# Substitutions in a minibinder against ThiS

The target is ThiS from Pseudomonadota, a small sulfur carrier protein of thiamine biosynthesis. The site lies mainly along a loop that presents aromatic side chains and exposed backbone groups, with charged residues nearby. The binder is a helical miniprotein of 92 residues.

Target sequence: MARLILDGSLRQLAGGDSVVEVDVQNVKQLLRTLSERYPALAPHLEQDSFAIAIDGEIFQDVWFAPIAPDSEIHLIPAIRGG

Starting binder: NSLSAAALARMPLSRDEAIDQLVDVAEDVGINSGELEDFFDDVLDDFDRDGPIPAFAERVIRRLRRRFGGFSPRDIRFIRSNFTFIFRRFAQ

In silico complex, binder last:
């Protein structure tokens, strides 16, 4: 299963879990799974812009970025692009 | 051969896969029309894999807005990002 690594306030909103295992195929499924599993995260996932690092590659606002079965995933705080 | 996320992102999309993903993006921003598959099928007939993909995506967004109504600036950014990603994979 892919592993989402959480720290800071995101970890607290996920019940203190620092590693969340997910069975998802892309960013769209990841965000839906997190919102369902951790309702306290949902407003932050919807309101805050996040970049998502998947195996070291960064995606922003891209649903169909794929997630491999053993991917390591990080949520990166919004970057205001110029 | 183990596939990473980066390798999966470089794999080509079939025409049917691209249409399905384009429809899914449009539906997320609130377009609920049985004409979406035909709309995007016509869009892909005009696709030039050697042309500038961001410019093509902007033309498609303009057609989408004209056909199905206006969108918020946030929805436009979401559509632009995902359409551009989908077209790049379709161009492979």
């Amino acid at each position: 299963m892919a592993r989402l690594i959480l720290d800071g306030s995101l970890r607290q909103l996920a019940g203190g879990d620092s590693v969340v295992e997910v069975d998802v195929q892309n960013v769209k499924q990841l965000l839906r799974t997190l919102s369902e599993r951790y309702p306290a995260l949902a407003p932050h996932l919807e309101q805050d812009s996040f970049a998502i690092a998947i195996d070291g590659e960064i995606f922003q606002d891209v649903w169909f970025a794929p997630i491999a079965p053993d991917s390591e995933i990080h949520l990166i705080p919004a970057i205001r692009g110029g | 051969n183990s596939l990473s996320a980066a390798a999966l992102a470089r794999m080509p999309l079939s025409r049917d896969e691209a249409i399905d993903q384009l429809v899914d993006v449009a539906e997320d921003v609130g377009i609920n029309s049985g004409e979406l598959e035909d709309f995007f099928d016509d869009v892909l007939d005009d696709f030039d894999r050697d042309g500038p993909i961001p410019a093509f995506a902007e033309r498609v967004i303009r057609r989408l807005r004209r056909r199905f109504g206006g969108f918020s600036p946030r929805d436009i950014r979401f559509i632009r990002s995902n359409f551009t990603f989908i077209f790049r994979r379709f161009a492979q």

At the start, binder helix 1 rests A5 against target I54, L8 against target P66 and A68, and A9 against P66. From helix 2, Q21, D24 and V25 gather around target F64, D24 also forms a salt bridge with target K28, and D28 lies against target W63. Helix 5 follows the target loop from D61 to A65, using binder F78, S81, N82, F85 and I86.

Nothing here is measured: the structures and the outcomes are both computed predictions. Each round modifies the running best, which is initially the starting binder.

## Round 1: Q21N/N82H

Binder Q21, which lies against target F64, is shortened by one methylene. Binder N82, which hydrogen bonds to the backbone of target D61 and W63 and touches V62, becomes histidine.

The pair underperforms in silico and is dropped. The binder can no longer be placed reliably on the target, so there are no new contacts to read. Disrupted backbone hydrogen bonding is a plausible cause, but this round cannot separate the two substitutions.

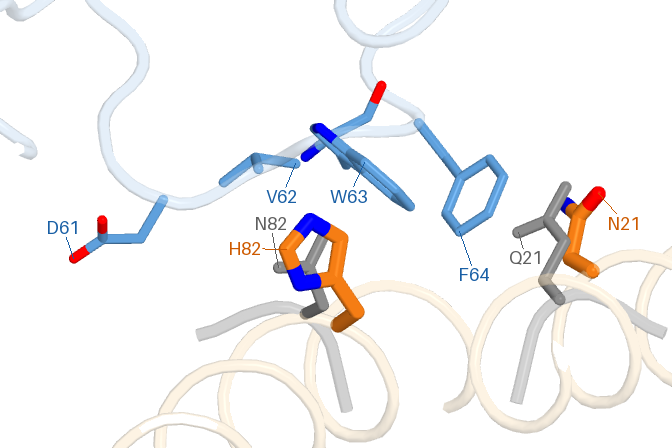
Q21N/N82H near target D61, V62, W63 and F64, with old side chains in gray, new ones in orange and target residues in blue. These views use one predicted model apiece and draw its polar contacts as dashes; the discussion ignores those that don't recur across predictions.

## Round 2: D24E

In helix 2, binder D24 pairs with target K28 and leans on target F64. Glutamate keeps the charge and adds a methylene.

Predicted binding is essentially unchanged, and the running best keeps D24. E24 retains the salt bridge and the F64 contact, and also lies against K28. A flexible lysine can probably meet an acid of either length.

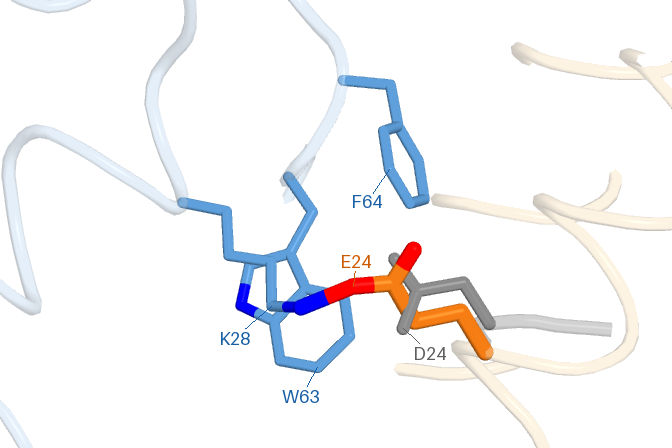
D24E beside target K28, W63 and F64.

## Round 3: I76V

Binder I76 belongs to helix 5 but has no lasting contact with the target. Valine trims it by one carbon.

The substitution is predicted to be harmless, but it brings no gain and is not kept. V76 does not engage the target either, and the binder presumably absorbs the small loss of volume.

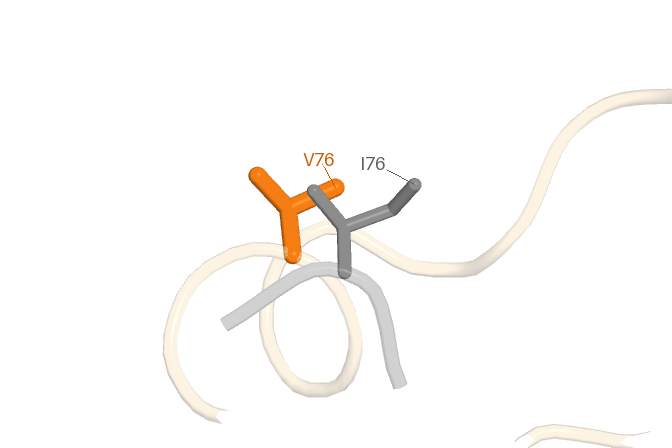
I76V, with no target residue close enough to be drawn.

## Round 4: I86W

Binder I86, in helix 5, sits against target F64. Tryptophan replaces its branched aliphatic chain with a much larger double ring.

The modelled interaction gets weaker, so I86 stays. No dependable arrangement of the complex emerges. Several binder side chains already surround F64, and there may be too little room for an indole, however well it matches a phenyl ring in chemistry.

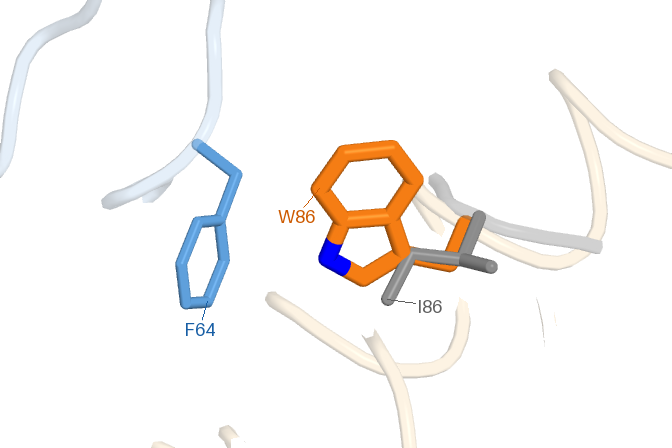
I86W next to target F64.

## Round 5: N82H

Histidine again replaces binder N82, this time alone. The original amide hydrogen bonds to the backbone of target D61 and W63.

This variant comes out behind in the prediction and is set aside, with its position on the target uncertain. N82H is therefore enough to cause a setback like that of round 1, while the effect of Q21N remains unknown. Histidine can donate and accept hydrogen bonds, but its ring probably puts those groups in the wrong places for this loop.

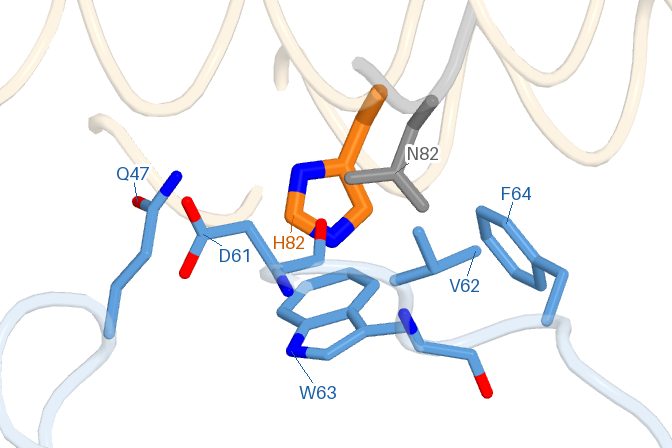
N82H among target Q47, D61, V62, W63 and F64.

## Round 6: F78Y/N82Q

Both substitutions are in helix 5. Binder F78, which touches target W63, gains a hydroxyl, while N82 has its backbone-binding amide moved outward by one methylene.

The design is predicted to bind more weakly, and neither change is retained. It has no well-defined docking geometry. Hydrogen bonds to backbone demand particular distances and angles, so glutamine may overshoot, although the tyrosine could also be responsible.

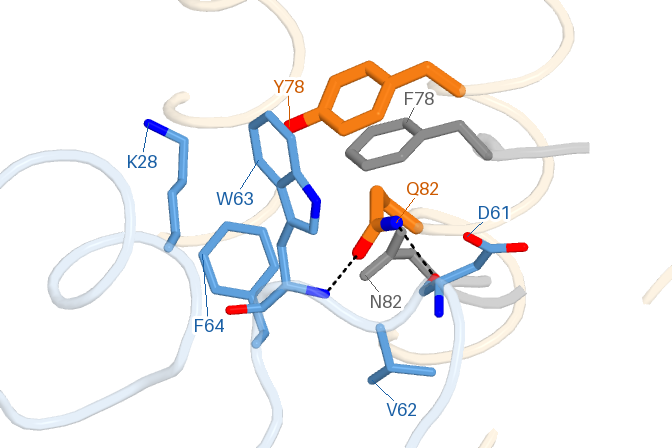
F78Y/N82Q with target K28, D61, V62, W63 and F64.

## Round 7: N82P

Proline now takes the place of binder N82, removing the amide that meets target D61 and W63.

The variant underperforms in silico, leaving the starting binder as the running best. Its placement is again unresolved. Proline lacks a backbone NH and may distort helix 5, but the simplest reading of histidine, glutamine and proline together is that none reproduces asparagine's fit to the loop.

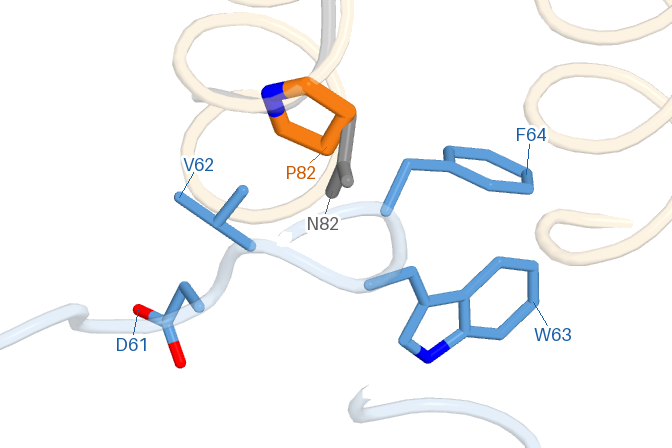
N82P laid onto the earlier design's pose, with target D61, V62, W63 and F64.

## Round 8: A9R

Binder A9, in helix 1, touches target P66 with its methyl group. Arginine puts a long, positively charged side chain there.

The modelled interaction gets stronger, and A9R enters the running best. R9 keeps the P66 contact, lies against target F59 and forms a salt bridge with target E57. Arginine seems suited to this spot because its hydrocarbon stem can cover nonpolar surface while its tip reaches the acid. Binder A5 loses its packing against target I54, as does binder V25 against target F64, but the gains apparently outweigh these losses.

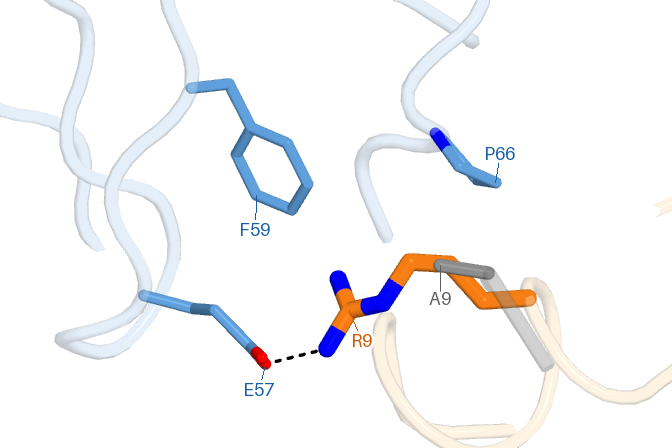
A9R beside target E57, F59 and P66.

## Round 9: A5L

Binder A5, in helix 1, now only grazes target I54, D55, P66, A68 and S71. Leucine adds nonpolar bulk among them.

Predicted binding is much weaker, and A5 is retained. The complex has no reliable geometry to inspect. Light contact with many neighbors can mean that a space is already nearly full, so leucine may push helix 1 away from the target.

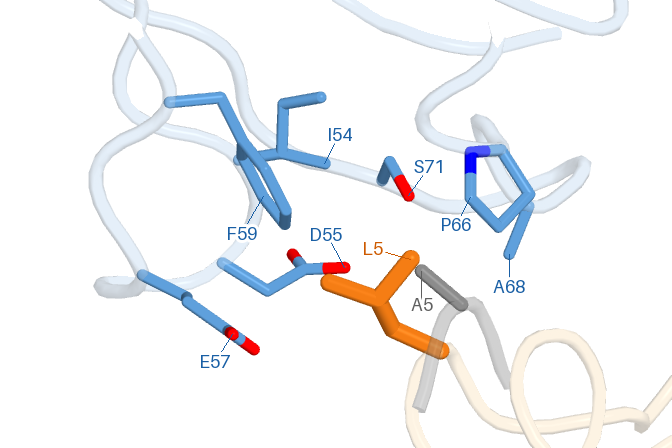
A5L among target I54, D55, E57, F59, P66, A68 and S71.

## Round 10: S4D/R9Y

Binder S4, a loop residue that brushes target A68, becomes aspartate. Binder R9, which pairs with target E57 and covers F59 and P66, becomes tyrosine.

This combination comes out far behind in the prediction and is discarded. Where the binder sits becomes unclear. Tyrosine cannot keep the salt bridge, and the added acid may be repelled by target D55 and E57, but neither effect is tested alone.

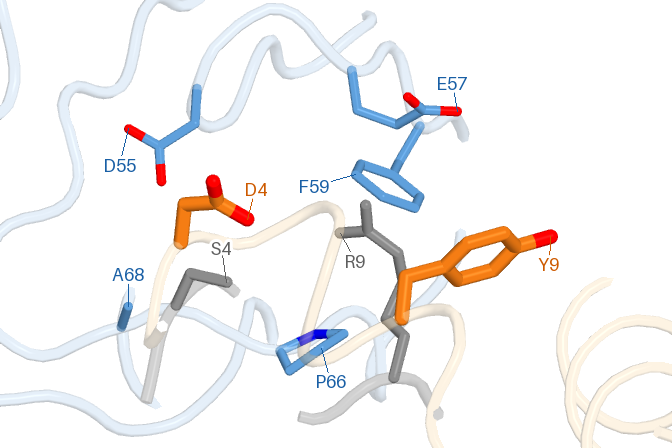
S4D/R9Y with target D55, E57, F59, P66 and A68.

## Round 11: R9H/F85A

Histidine replaces binder R9, the partner of target E57, F59 and P66. In helix 5, binder F85 gives up the ring that lies across target V62, F64 and A65.

Together the substitutions are predicted to be harmful, so R9 and F85 remain. The binder shifts: H9 only skims target P69, and A85 scarcely reaches the ring's former partners. Binder L8 loses target P66 and A68, and binder S81 loses target D61. In exchange, binder V25 meets target F64, while binder N82 gains contact with W63 and a hydrogen bond to the F64 backbone. These gains apparently cannot make up for the losses, though each substitution's share is unknown.

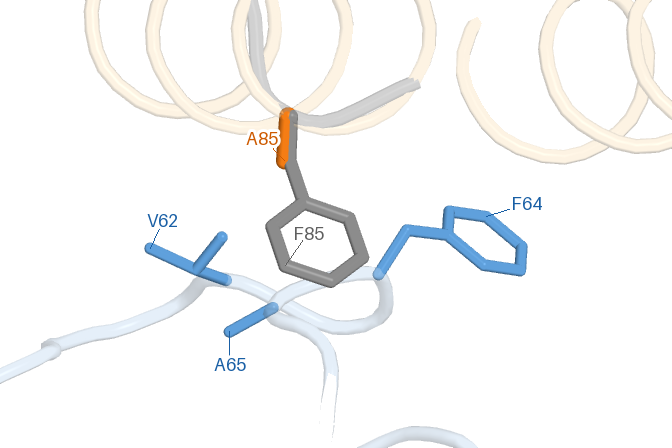
F85A near target V62, F64 and A65, with the old binder laid onto the new pose.

## Round 12: D24E/A57V

Binder D24, still paired with target K28 and touching F64, again becomes glutamate. Binder A57, in helix 4 and without a stable target contact, becomes valine.

The pair outperforms the running best in silico, and both substitutions are carried forward. E24 has the same partners as D24, and V57 gains none, so the contacts do not explain the improvement. D24E alone is neutral in round 2, which hints at a role for valine within the binder's fold, but that comparison lacks R9 and cannot settle the credit.

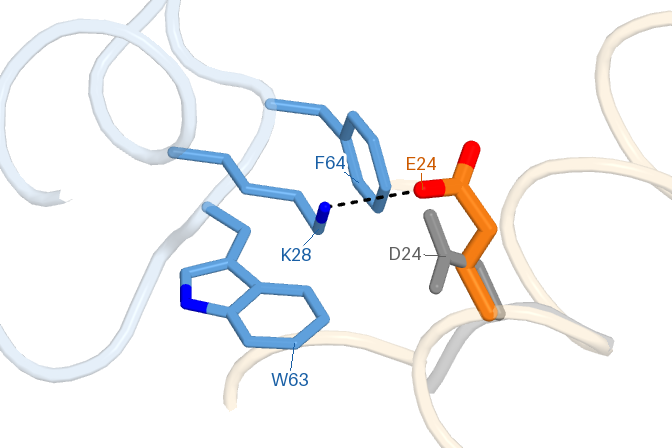
D24E with target K28, W63 and F64.

## Round 13: L8I

Binder L8, in helix 1, rests on target P66 and A68. Isoleucine is the same size but branches closer to the backbone.

The variant is predicted to bind more weakly and is not adopted. I8 keeps P66 but loses A68. Leucine's more distant branch probably lets it span both residues, showing how shape can matter even when size and polarity hardly change.

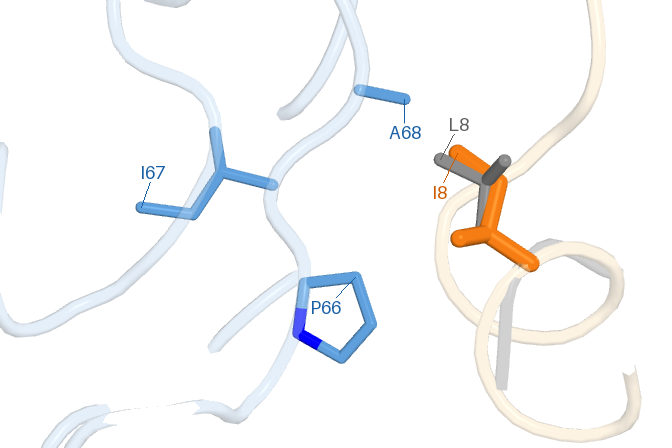
L8I against target P66, I67 and A68.

## Round 14: D46E/R74S

Binder D46, in helix 3, has no persistent target contact and is lengthened to glutamate. Binder R74, in helix 5, hydrogen bonds to the backbone of target E46 in the running best and is shortened to serine.

The modelled interaction weakens, and both changes are dropped. The new glutamate finds no steady partner, while S74 loses the hydrogen bond and only brushes target D48. Serine's short reach is the likelier cause, although D46E is not excluded.

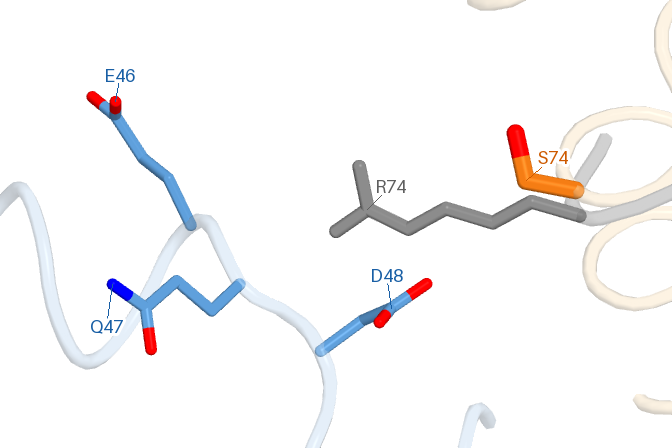
R74S near target E46, Q47 and D48.

## Round 15: V29R

Binder V29, in helix 2, makes no consistent contact with the target. Arginine exchanges its small branched side chain for a long charged one.

The design comes out ahead in the prediction and becomes the running best. R29 has no steady target partner either, but binder V25, a turn away, now lies against target W63. The benefit may be indirect: arginine favors helices more than valine does and could adjust how this acid-rich helix sits.

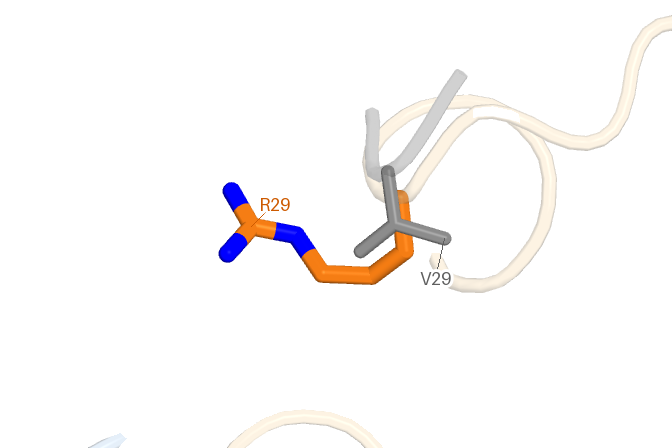
V29R, with no target residue near enough to appear.

## Round 16: E24R

Binder E24 forms a salt bridge with target K28 and lies against both K28 and F64. Arginine reverses its charge.

The substitution is predicted to be harmful, so E24 stays. R24 still touches F64 but loses K28. With aspartate and glutamate both tolerated here, the likely explanation is that the position needs a negative charge opposite the lysine.

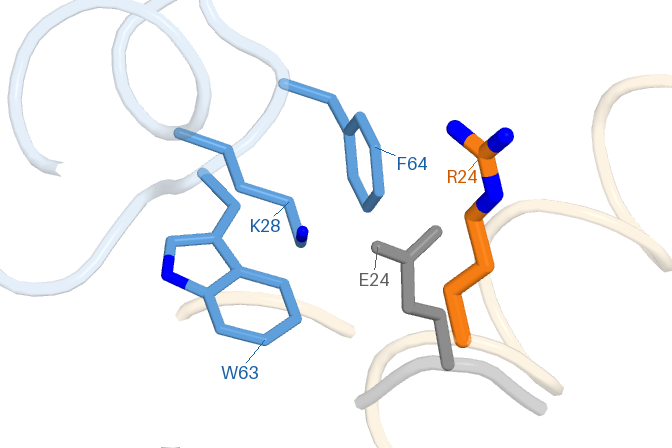
E24R beside target K28, W63 and F64.

## The final design: A9R/D24E/V29R/A57V

The best design overall comes from round 15 and includes the substitutions of rounds 8 and 12. It is predicted to bind much more tightly than the starting binder, and its interface is modelled with confidence.

Final binder: NSLSAAALRRMPLSRDEAIDQLVEVAEDRGINSGELEDFFDDVLDDFDRDGPIPAFVERVIRRLRRRFGGFSPRDIRFIRSNFTFIFRRFAQ

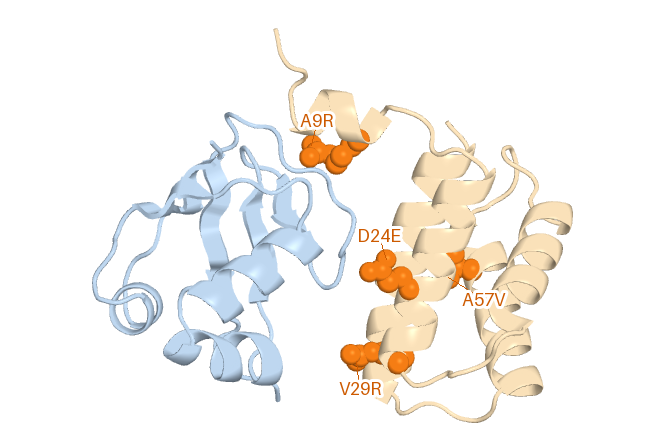
The whole final complex, with the target in pale blue, the binder in pale orange and the side chains of A9R/D24E/V29R/A57V as orange spheres.

## What ThiS wants from a binder

The predictions favor a close fit to the target loop from D61 to A65. At its center, binder position 82 does best as asparagine, hydrogen bonding to the target backbone. Around it, binder F78, V25 and D28 cover target W63, binder Q21, E24 and I86 meet target F64, and the ring of binder F85 spans target F59, V62, F64 and A65.

On the flanks, the predictions favor complementary charges: arginine at binder position 9 for target E57, and either acid at position 24 for target K28. Helix 1 fares best with a small residue at position 5 and leucine at position 8. Binder R29 and V57 are worth keeping despite having no steady target contact, though the evidence for V57 comes only from a paired substitution.

The changes to avoid, according to the predictions, are extra bulk at binder positions 5 and 86, replacement of N82, isoleucine at 8 and a positive charge at 24. Removing R9, R74 or F85 also accompanies weaker predicted binding, although each of those removals comes with a second substitution.